The target is a CdiI immunity protein domain-containing protein from Bacillaceae, and the sequence used may cover just one domain. Its binding site spans helices and adjoining loops, with tyrosines and methionines set among polar and charged residues.

Target sequence: MDNFKKPEMLKYFMSGYFNQSVSWSDLEGLATDFKEREPKSMVKQLISELKMLQDVLQKGDKETWREIEKYVNEYSMRYLDFEDGPEFINTVLKAIQ

The starting design is a 63-residue minibinder that meets this site with two helices: MSDEELEEELRKLEEKIDEIENEIIELVRNGGDNGEFGKKLEEYRYYYRLYFELKAIYEERQQ

All structures and binding outcomes here are computed predictions, not laboratory measurements. Each step mutates the parent, meaning the best binder design up to that point.

## Step 1: Positions 18 and 48

Asp18→Met changes a first-helix residue that only grazes target Tyr75. Tyr48→Ile replaces a second-helix ring that lies against target Met9, Tyr12 and Met42 and hydrogen-bonds to the Glu8 backbone.

The pair is predicted to weaken binding greatly, and no reliable binding arrangement emerges. Losing the well-packed ring is the likelier cause, though neither mutation is tested alone.

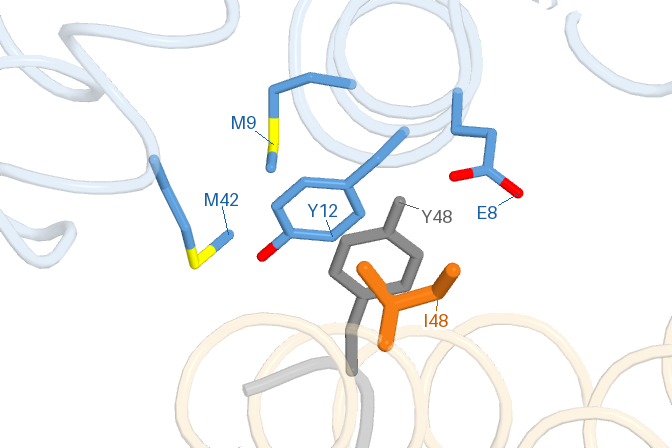
Tyr48→Ile, with the old side chain gray, the new one orange, and target Glu8, Met9, Tyr12 and Met42 blue. In every panel, a dashed line is a polar contact in that particular model; the text counts only contacts that most of the models share.

## Step 2: Positions 49 and 52

Arg49→Gln and Phe52→Ile both fall on the second helix. The arginine forms a salt bridge with target Glu38, hydrogen-bonds to the Arg37 backbone and touches Pro39. The phenylalanine rests against target Met9, Ser41, Met42 and Gln45.

This variant is far inferior by the score and cannot be placed confidently on the target. The lost charge pair, the lost ring or both may be responsible.

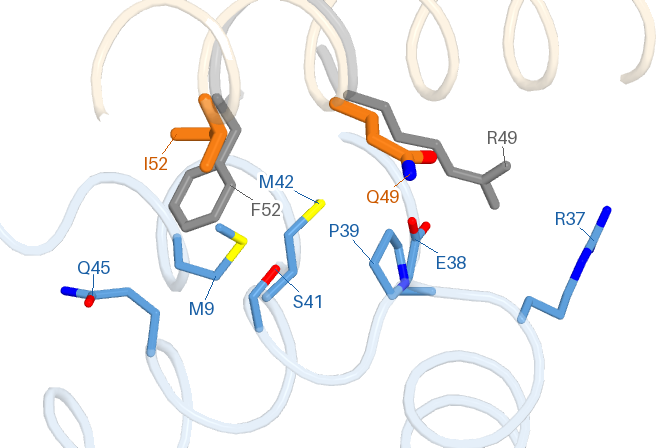
Arg49→Gln and Phe52→Ile, overlaid on the parent's pose, with target Met9, Arg37, Glu38 and Met42.

## Step 3: Position 51

Tyr51→His replaces a second-helix residue that hydrogen-bonds to target Glu8.

Predicted binding is essentially unchanged, and the parent stays. Histidine makes no lasting target contact, while binder Arg45 gains contacts with target Gly16 and Tyr17. The bond to Glu8 appears dispensable.

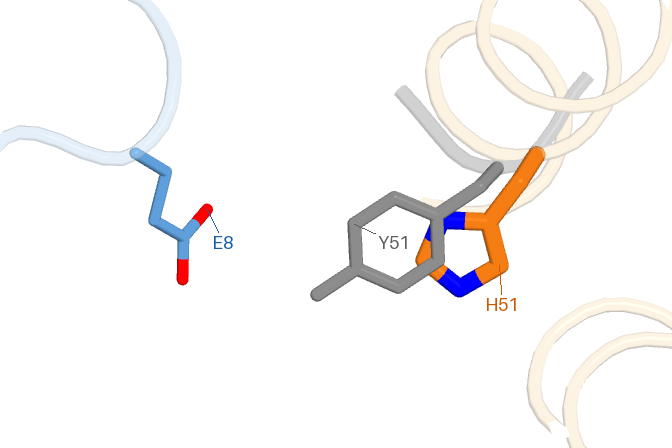
Tyr51→His beside target Glu8.

## Step 4: Positions 45 and 48

Arg45→Tyr accompanies Tyr48→Ser. On the second helix, Arg45 hydrogen-bonds to target Tyr17 and pairs with Glu38, close to the like charge of Arg37. Binder Tyr48 covers target Met9, Tyr12 and Met42.

The result is expected to be a much weaker binder, and its position on the target is uncertain. Serine probably leaves the ring's space unfilled, but removing the salt bridge could also contribute.

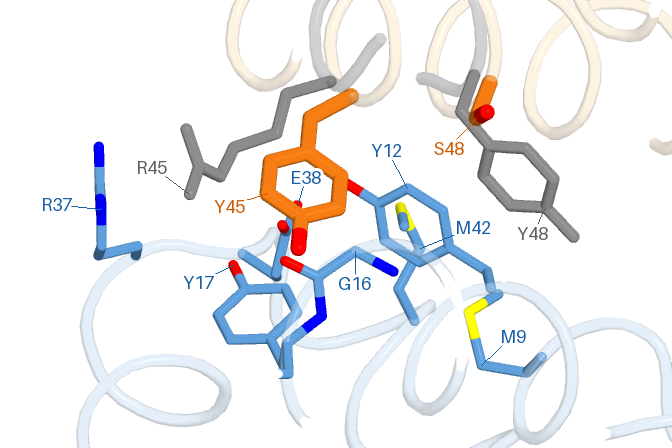
Arg45→Tyr and Tyr48→Ser, overlaid on the parent's pose, with target Tyr12, Tyr17, Glu38 and Met42.

## Step 5: Position 52

Phe52→Leu puts a smaller hydrophobic side chain where the ring meets target Met9, Ser41, Met42 and Gln45.

This single mutation is predicted to weaken binding sharply, leaving no dependable model of the complex. Hydrophobicity alone seems insufficient here: the methionines may need the reach and flat face of an aromatic ring.

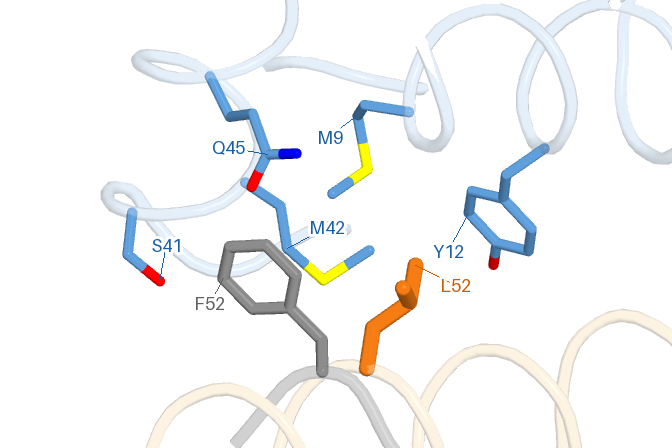
Phe52→Leu among target Met9, Tyr12, Ser41, Met42 and Gln45.

## Step 6: Position 48

Tyr48→Trp enlarges the ring beside target Met9, Tyr12 and Met42 and removes the hydroxyl that reaches the Glu8 backbone.

By the score, the variant is far inferior, and it finds no convincing placement. Being aromatic is apparently not enough, so tyrosine's size, its hydroxyl or both may matter.

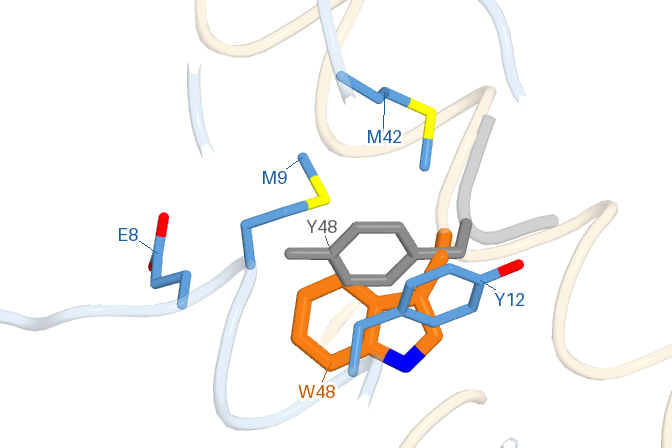
Tyr48→Trp with target Glu8, Met9, Tyr12 and Met42.

## Step 7: Positions 21 and 44

Glu21→Arg reverses a first-helix charge lying against target Tyr75. Tyr44→Lys replaces a second-helix ring that covers target Tyr12, Ser15 and Gly16.

Much weaker binding is predicted, with no trustworthy pose. Lysine may be a poor cover for the backbone exposed at glycine, although its effect cannot be separated from the arginine's.

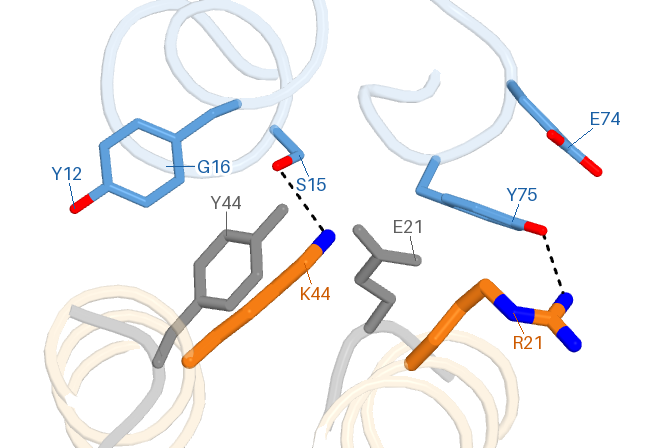
Glu21→Arg and Tyr44→Lys with target Tyr12, Ser15, Gly16 and Tyr75.

## Step 8: Positions 52 and 59

Phe52→Leu again replaces the ring next to target Met9 and Met42, now alongside Glu59→Leu, at a second-helix position with no stable target contact.

The combination is expected to be a far weaker binder, and its placement is unresolved. Phe52→Leu does this on its own, and the added leucine offers no evident rescue.

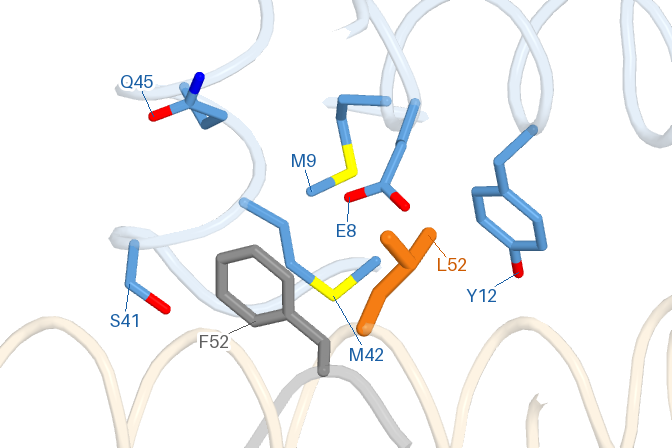
Phe52→Leu with target Glu8, Met9, Tyr12 and Met42.

## Step 9: Positions 28 and 52

Val28→His alters a first-helix contact with target Gln20 and Met77. Phe52→Tyr adds a hydroxyl to the ring beside target Met9 and Met42.

The variant is about level with the parent by the score and is not kept. His28 touches target Asn19 and Met77. Tyr52 retains both methionine contacts and hydrogen-bonds to the target's Ser41 backbone, while binder Arg45 and Tyr51 lose hydrogen bonds. Keeping the ring probably preserves the fit, with gains and losses perhaps cancelling.

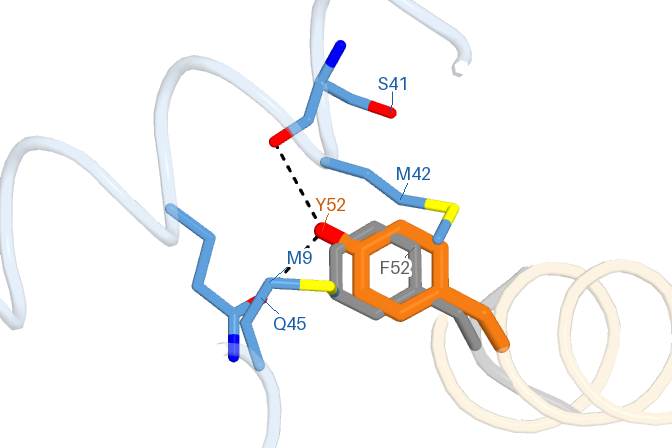
Phe52→Tyr with target Met9, Ser41, Met42 and Gln45.

## Step 10: Position 29

Arg29→Ala trims a first-helix side chain that leans on target Met77.

Predicted binding hardly moves, so arginine stays. Alanine still touches Met77, suggesting that the long, charged side chain adds little.

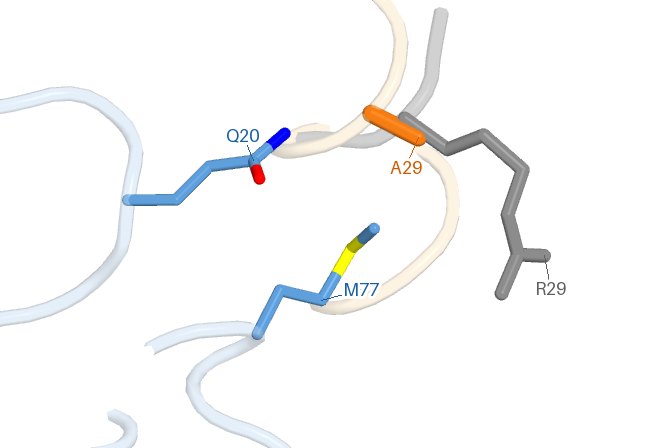
Arg29→Ala near target Gln20 and Met77.

## Step 11: Positions 21 and 44

Glu21→Ser shortens and neutralizes the residue against target Tyr75. Tyr44→Phe removes the hydroxyl from the ring over target Tyr12, Ser15 and Gly16.

Together they are predicted to strengthen binding, and both enter the parent. Each retains its partners. Binder Asp18 now rests against target Tyr75, and binder Arg45 trades its hydrogen bond to target Tyr17 for packing against Tyr12 and Tyr17. Having fewer polar groups to strip of water may help, but neither mutation can be credited alone.

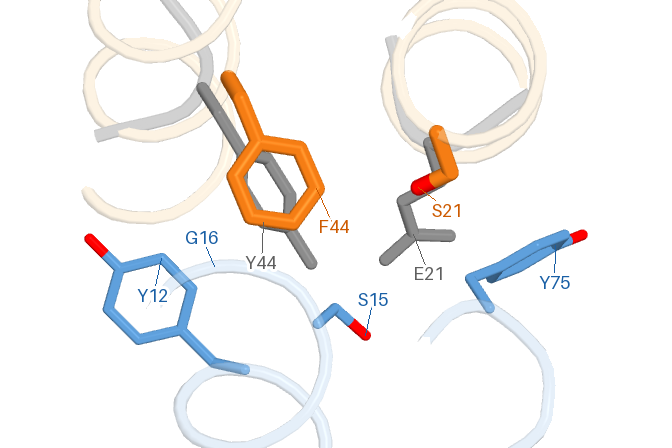
Glu21→Ser and Tyr44→Phe with target Tyr12, Ser15, Gly16 and Tyr75.

## Step 12: Positions 21 and 22

Ser21→Met and Asn22→Met lengthen neighbouring binder residues. The serine sits against target Tyr75, which the asparagine only brushes.

This pair is far inferior by the score. Met21 reaches target Ser15 as well as Tyr75, and Met22 remains peripheral. Binder Asp18 loses its packing with target Tyr75, as does binder Val28 with target Met77, so the added bulk may push the first helix out of place.

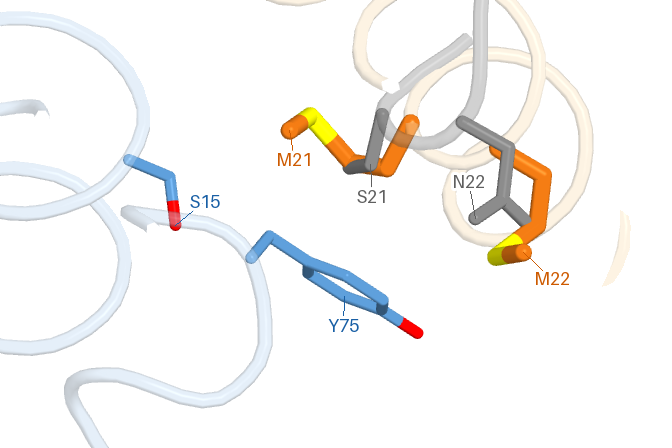
Ser21→Met and Asn22→Met with target Ser15 and Tyr75.

## Step 13: Position 28

Val28→Tyr introduces a large ring where valine touches target Met77.

The variant is expected to be a stronger binder and becomes the parent. Tyrosine keeps the Met77 contact and extends to the target's Ser21, probably covering loop surface beyond valine's reach.

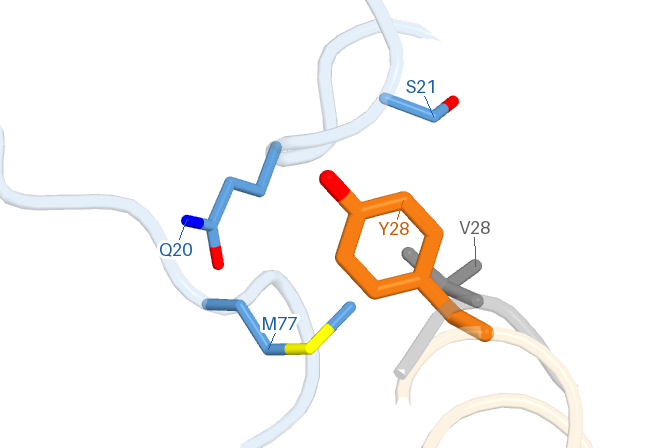
Val28→Tyr with target Gln20, Ser21 and Met77.

## Step 14: Positions 28 and 52

Tyr28→Gln and Phe52→Gln exchange rings for flexible amides. Tyr28 contacts target Ser21 and Met77, while in this parent Phe52 lies against target Glu8, Met9, Tyr12 and Met42.

The mutations are predicted to weaken binding severely, and no clear docking arrangement remains. Earlier ring losses point to position 52, though position 28 may share the blame.

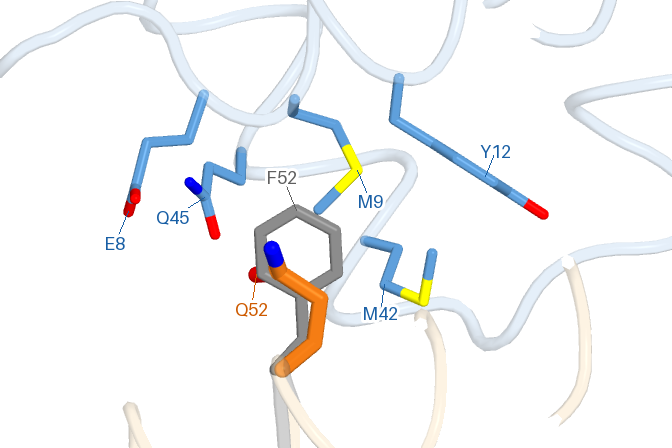
Phe52→Gln, overlaid on the parent's pose, with target Glu8, Met9, Tyr12 and Met42.

## Step 15: Position 52

Phe52→Tyr is now made alone, on the ring contacting target Glu8, Met9, Tyr12 and Met42.

It is inferior by the score, and phenylalanine stays. Tyrosine keeps the methionines and hydrogen-bonds to target Gln45 and the Ser41 backbone, but leaves Glu8 and Tyr12. The new bonds may not repay the cost of shifting the ring and burying a hydroxyl. The neutral result in step 9 involves a different parent and a second mutation, either of which could mask that cost.

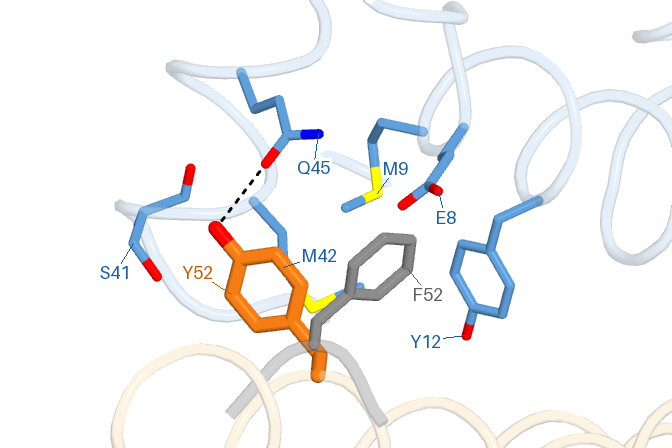
Phe52→Tyr with target Met9, Tyr12, Ser41, Met42 and Gln45.

## Step 16: Positions 18 and 25

Asp18→Lys reverses the charge of a residue that now touches and hydrogen-bonds to target Tyr75. Ile25→Asn, also on the first helix, replaces a hydrophobic contact with target Tyr75 and Met77.

The pair is superior by the score and is carried forward. Lys18 lies along Tyr75, while Asn25 still touches Met77 and hydrogen-bonds to target Gln20 and the Tyr75 backbone. Binder Tyr28 leaves Met77 and bonds to the Gln20 backbone. This polar network plausibly suits the loops, though lysine's share is unknown.

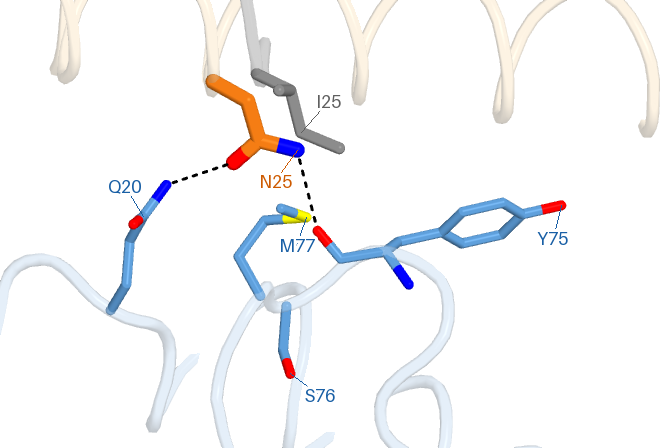
Ile25→Asn with target Gln20, Tyr75, Ser76 and Met77.

## Step 17: Position 48

Tyr48→Arg replaces a ring that now nestles against target Tyr12 and Tyr75.

A much weaker binder is expected, with no reliable placement. A flexible, charged chain probably cannot reproduce tyrosine's fit against these rings.

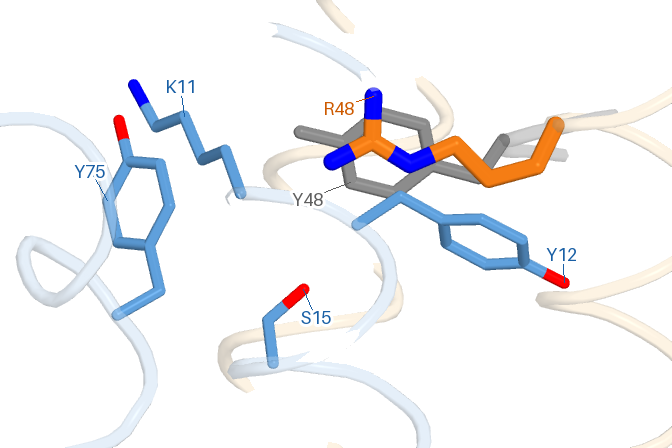
Tyr48→Arg with target Lys11, Tyr12, Ser15 and Tyr75.

## Step 18: Position 44

Phe44→Leu reduces the side chain over target Ser15 and Gly16.

Binding is predicted to stay much the same, and phenylalanine is retained. Leucine touches only Ser15, while binder Tyr51 gains contacts with target Glu8. An uncharged hydrophobic side chain may suffice here, even without a ring.

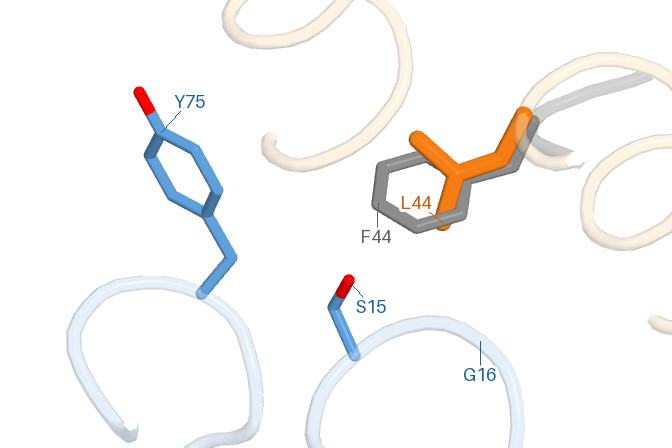
Phe44→Leu with target Ser15, Gly16 and Tyr75.

## Step 19: Positions 18 and 25

Lys18→Leu changes a contact with target Tyr75. Asn25→Tyr replaces the amide bonded to target Gln20 and the Tyr75 backbone.

These mutations are predicted to weaken binding and are dropped. Leu18 still meets Tyr75, and Tyr25 rests against target Gln20 and Met77, but the loop hydrogen bonds from binder positions 25 and 28 disappear. Their loss is the likely cause, although leucine may contribute.

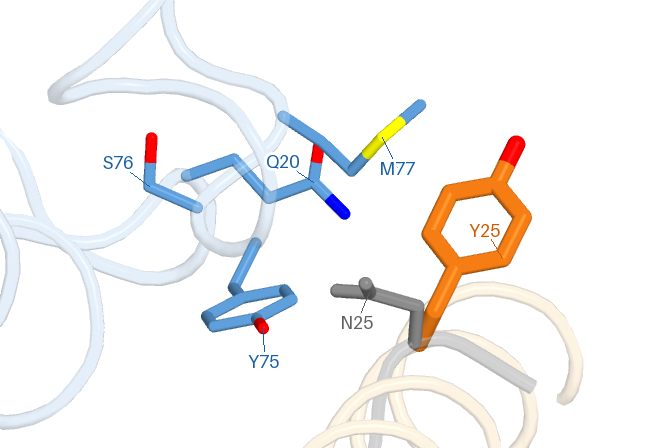
Asn25→Tyr with target Gln20, Tyr75, Ser76 and Met77.

## The resulting design

The best design comes from step 16 and is far superior to the start by the score, with a confidently modelled interface. It carries Asp18→Lys, Glu21→Ser, Ile25→Asn, Val28→Tyr and Tyr44→Phe.

Final sequence: MSDEELEEELRKLEEKIKEISNEINELYRNGGDNGEFGKKLEEFRYYYRLYFELKAIYEERQQ

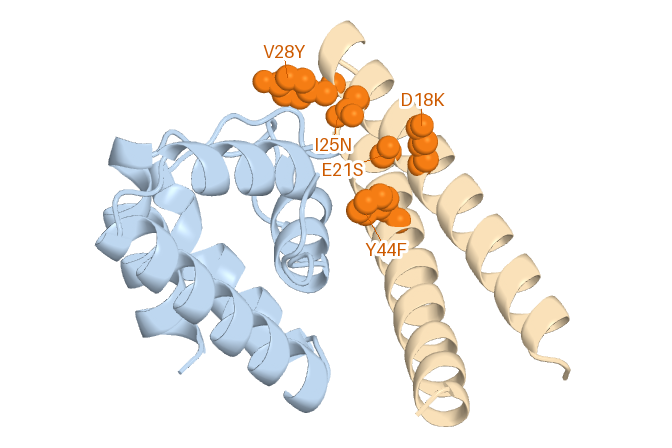
The final complex, with the target pale blue, the binder pale orange and the mutated side chains as orange spheres.

## What the target wants

On the binder's second helix, the predictions favor Tyr48 against target Tyr12 and Tyr75, and Phe52 against target Met9 and Met42. Every variant replacing Tyr48 or removing the ring at 52 is expected to bind far more weakly, and tyrosine at 52 brings no gain. Position 44 accepts phenylalanine or leucine beside target Ser15. Binder Glu42, Arg49 and Lys55 form salt bridges with target Arg37, Glu38 and Glu8 respectively, though their individual value is untested, as is that of binder Arg45.

On the first helix, the predictions favor tyrosine at 28, reaching target Gln20 and Ser21. They also favor a small residue at binder position 21 and a short hydrogen-bonding amide at 25, with lysine at 18, although these preferences rest on paired mutations. They argue against added bulk around binder positions 21 and 22, and against giving up the hydrogen bonds to the target's loops.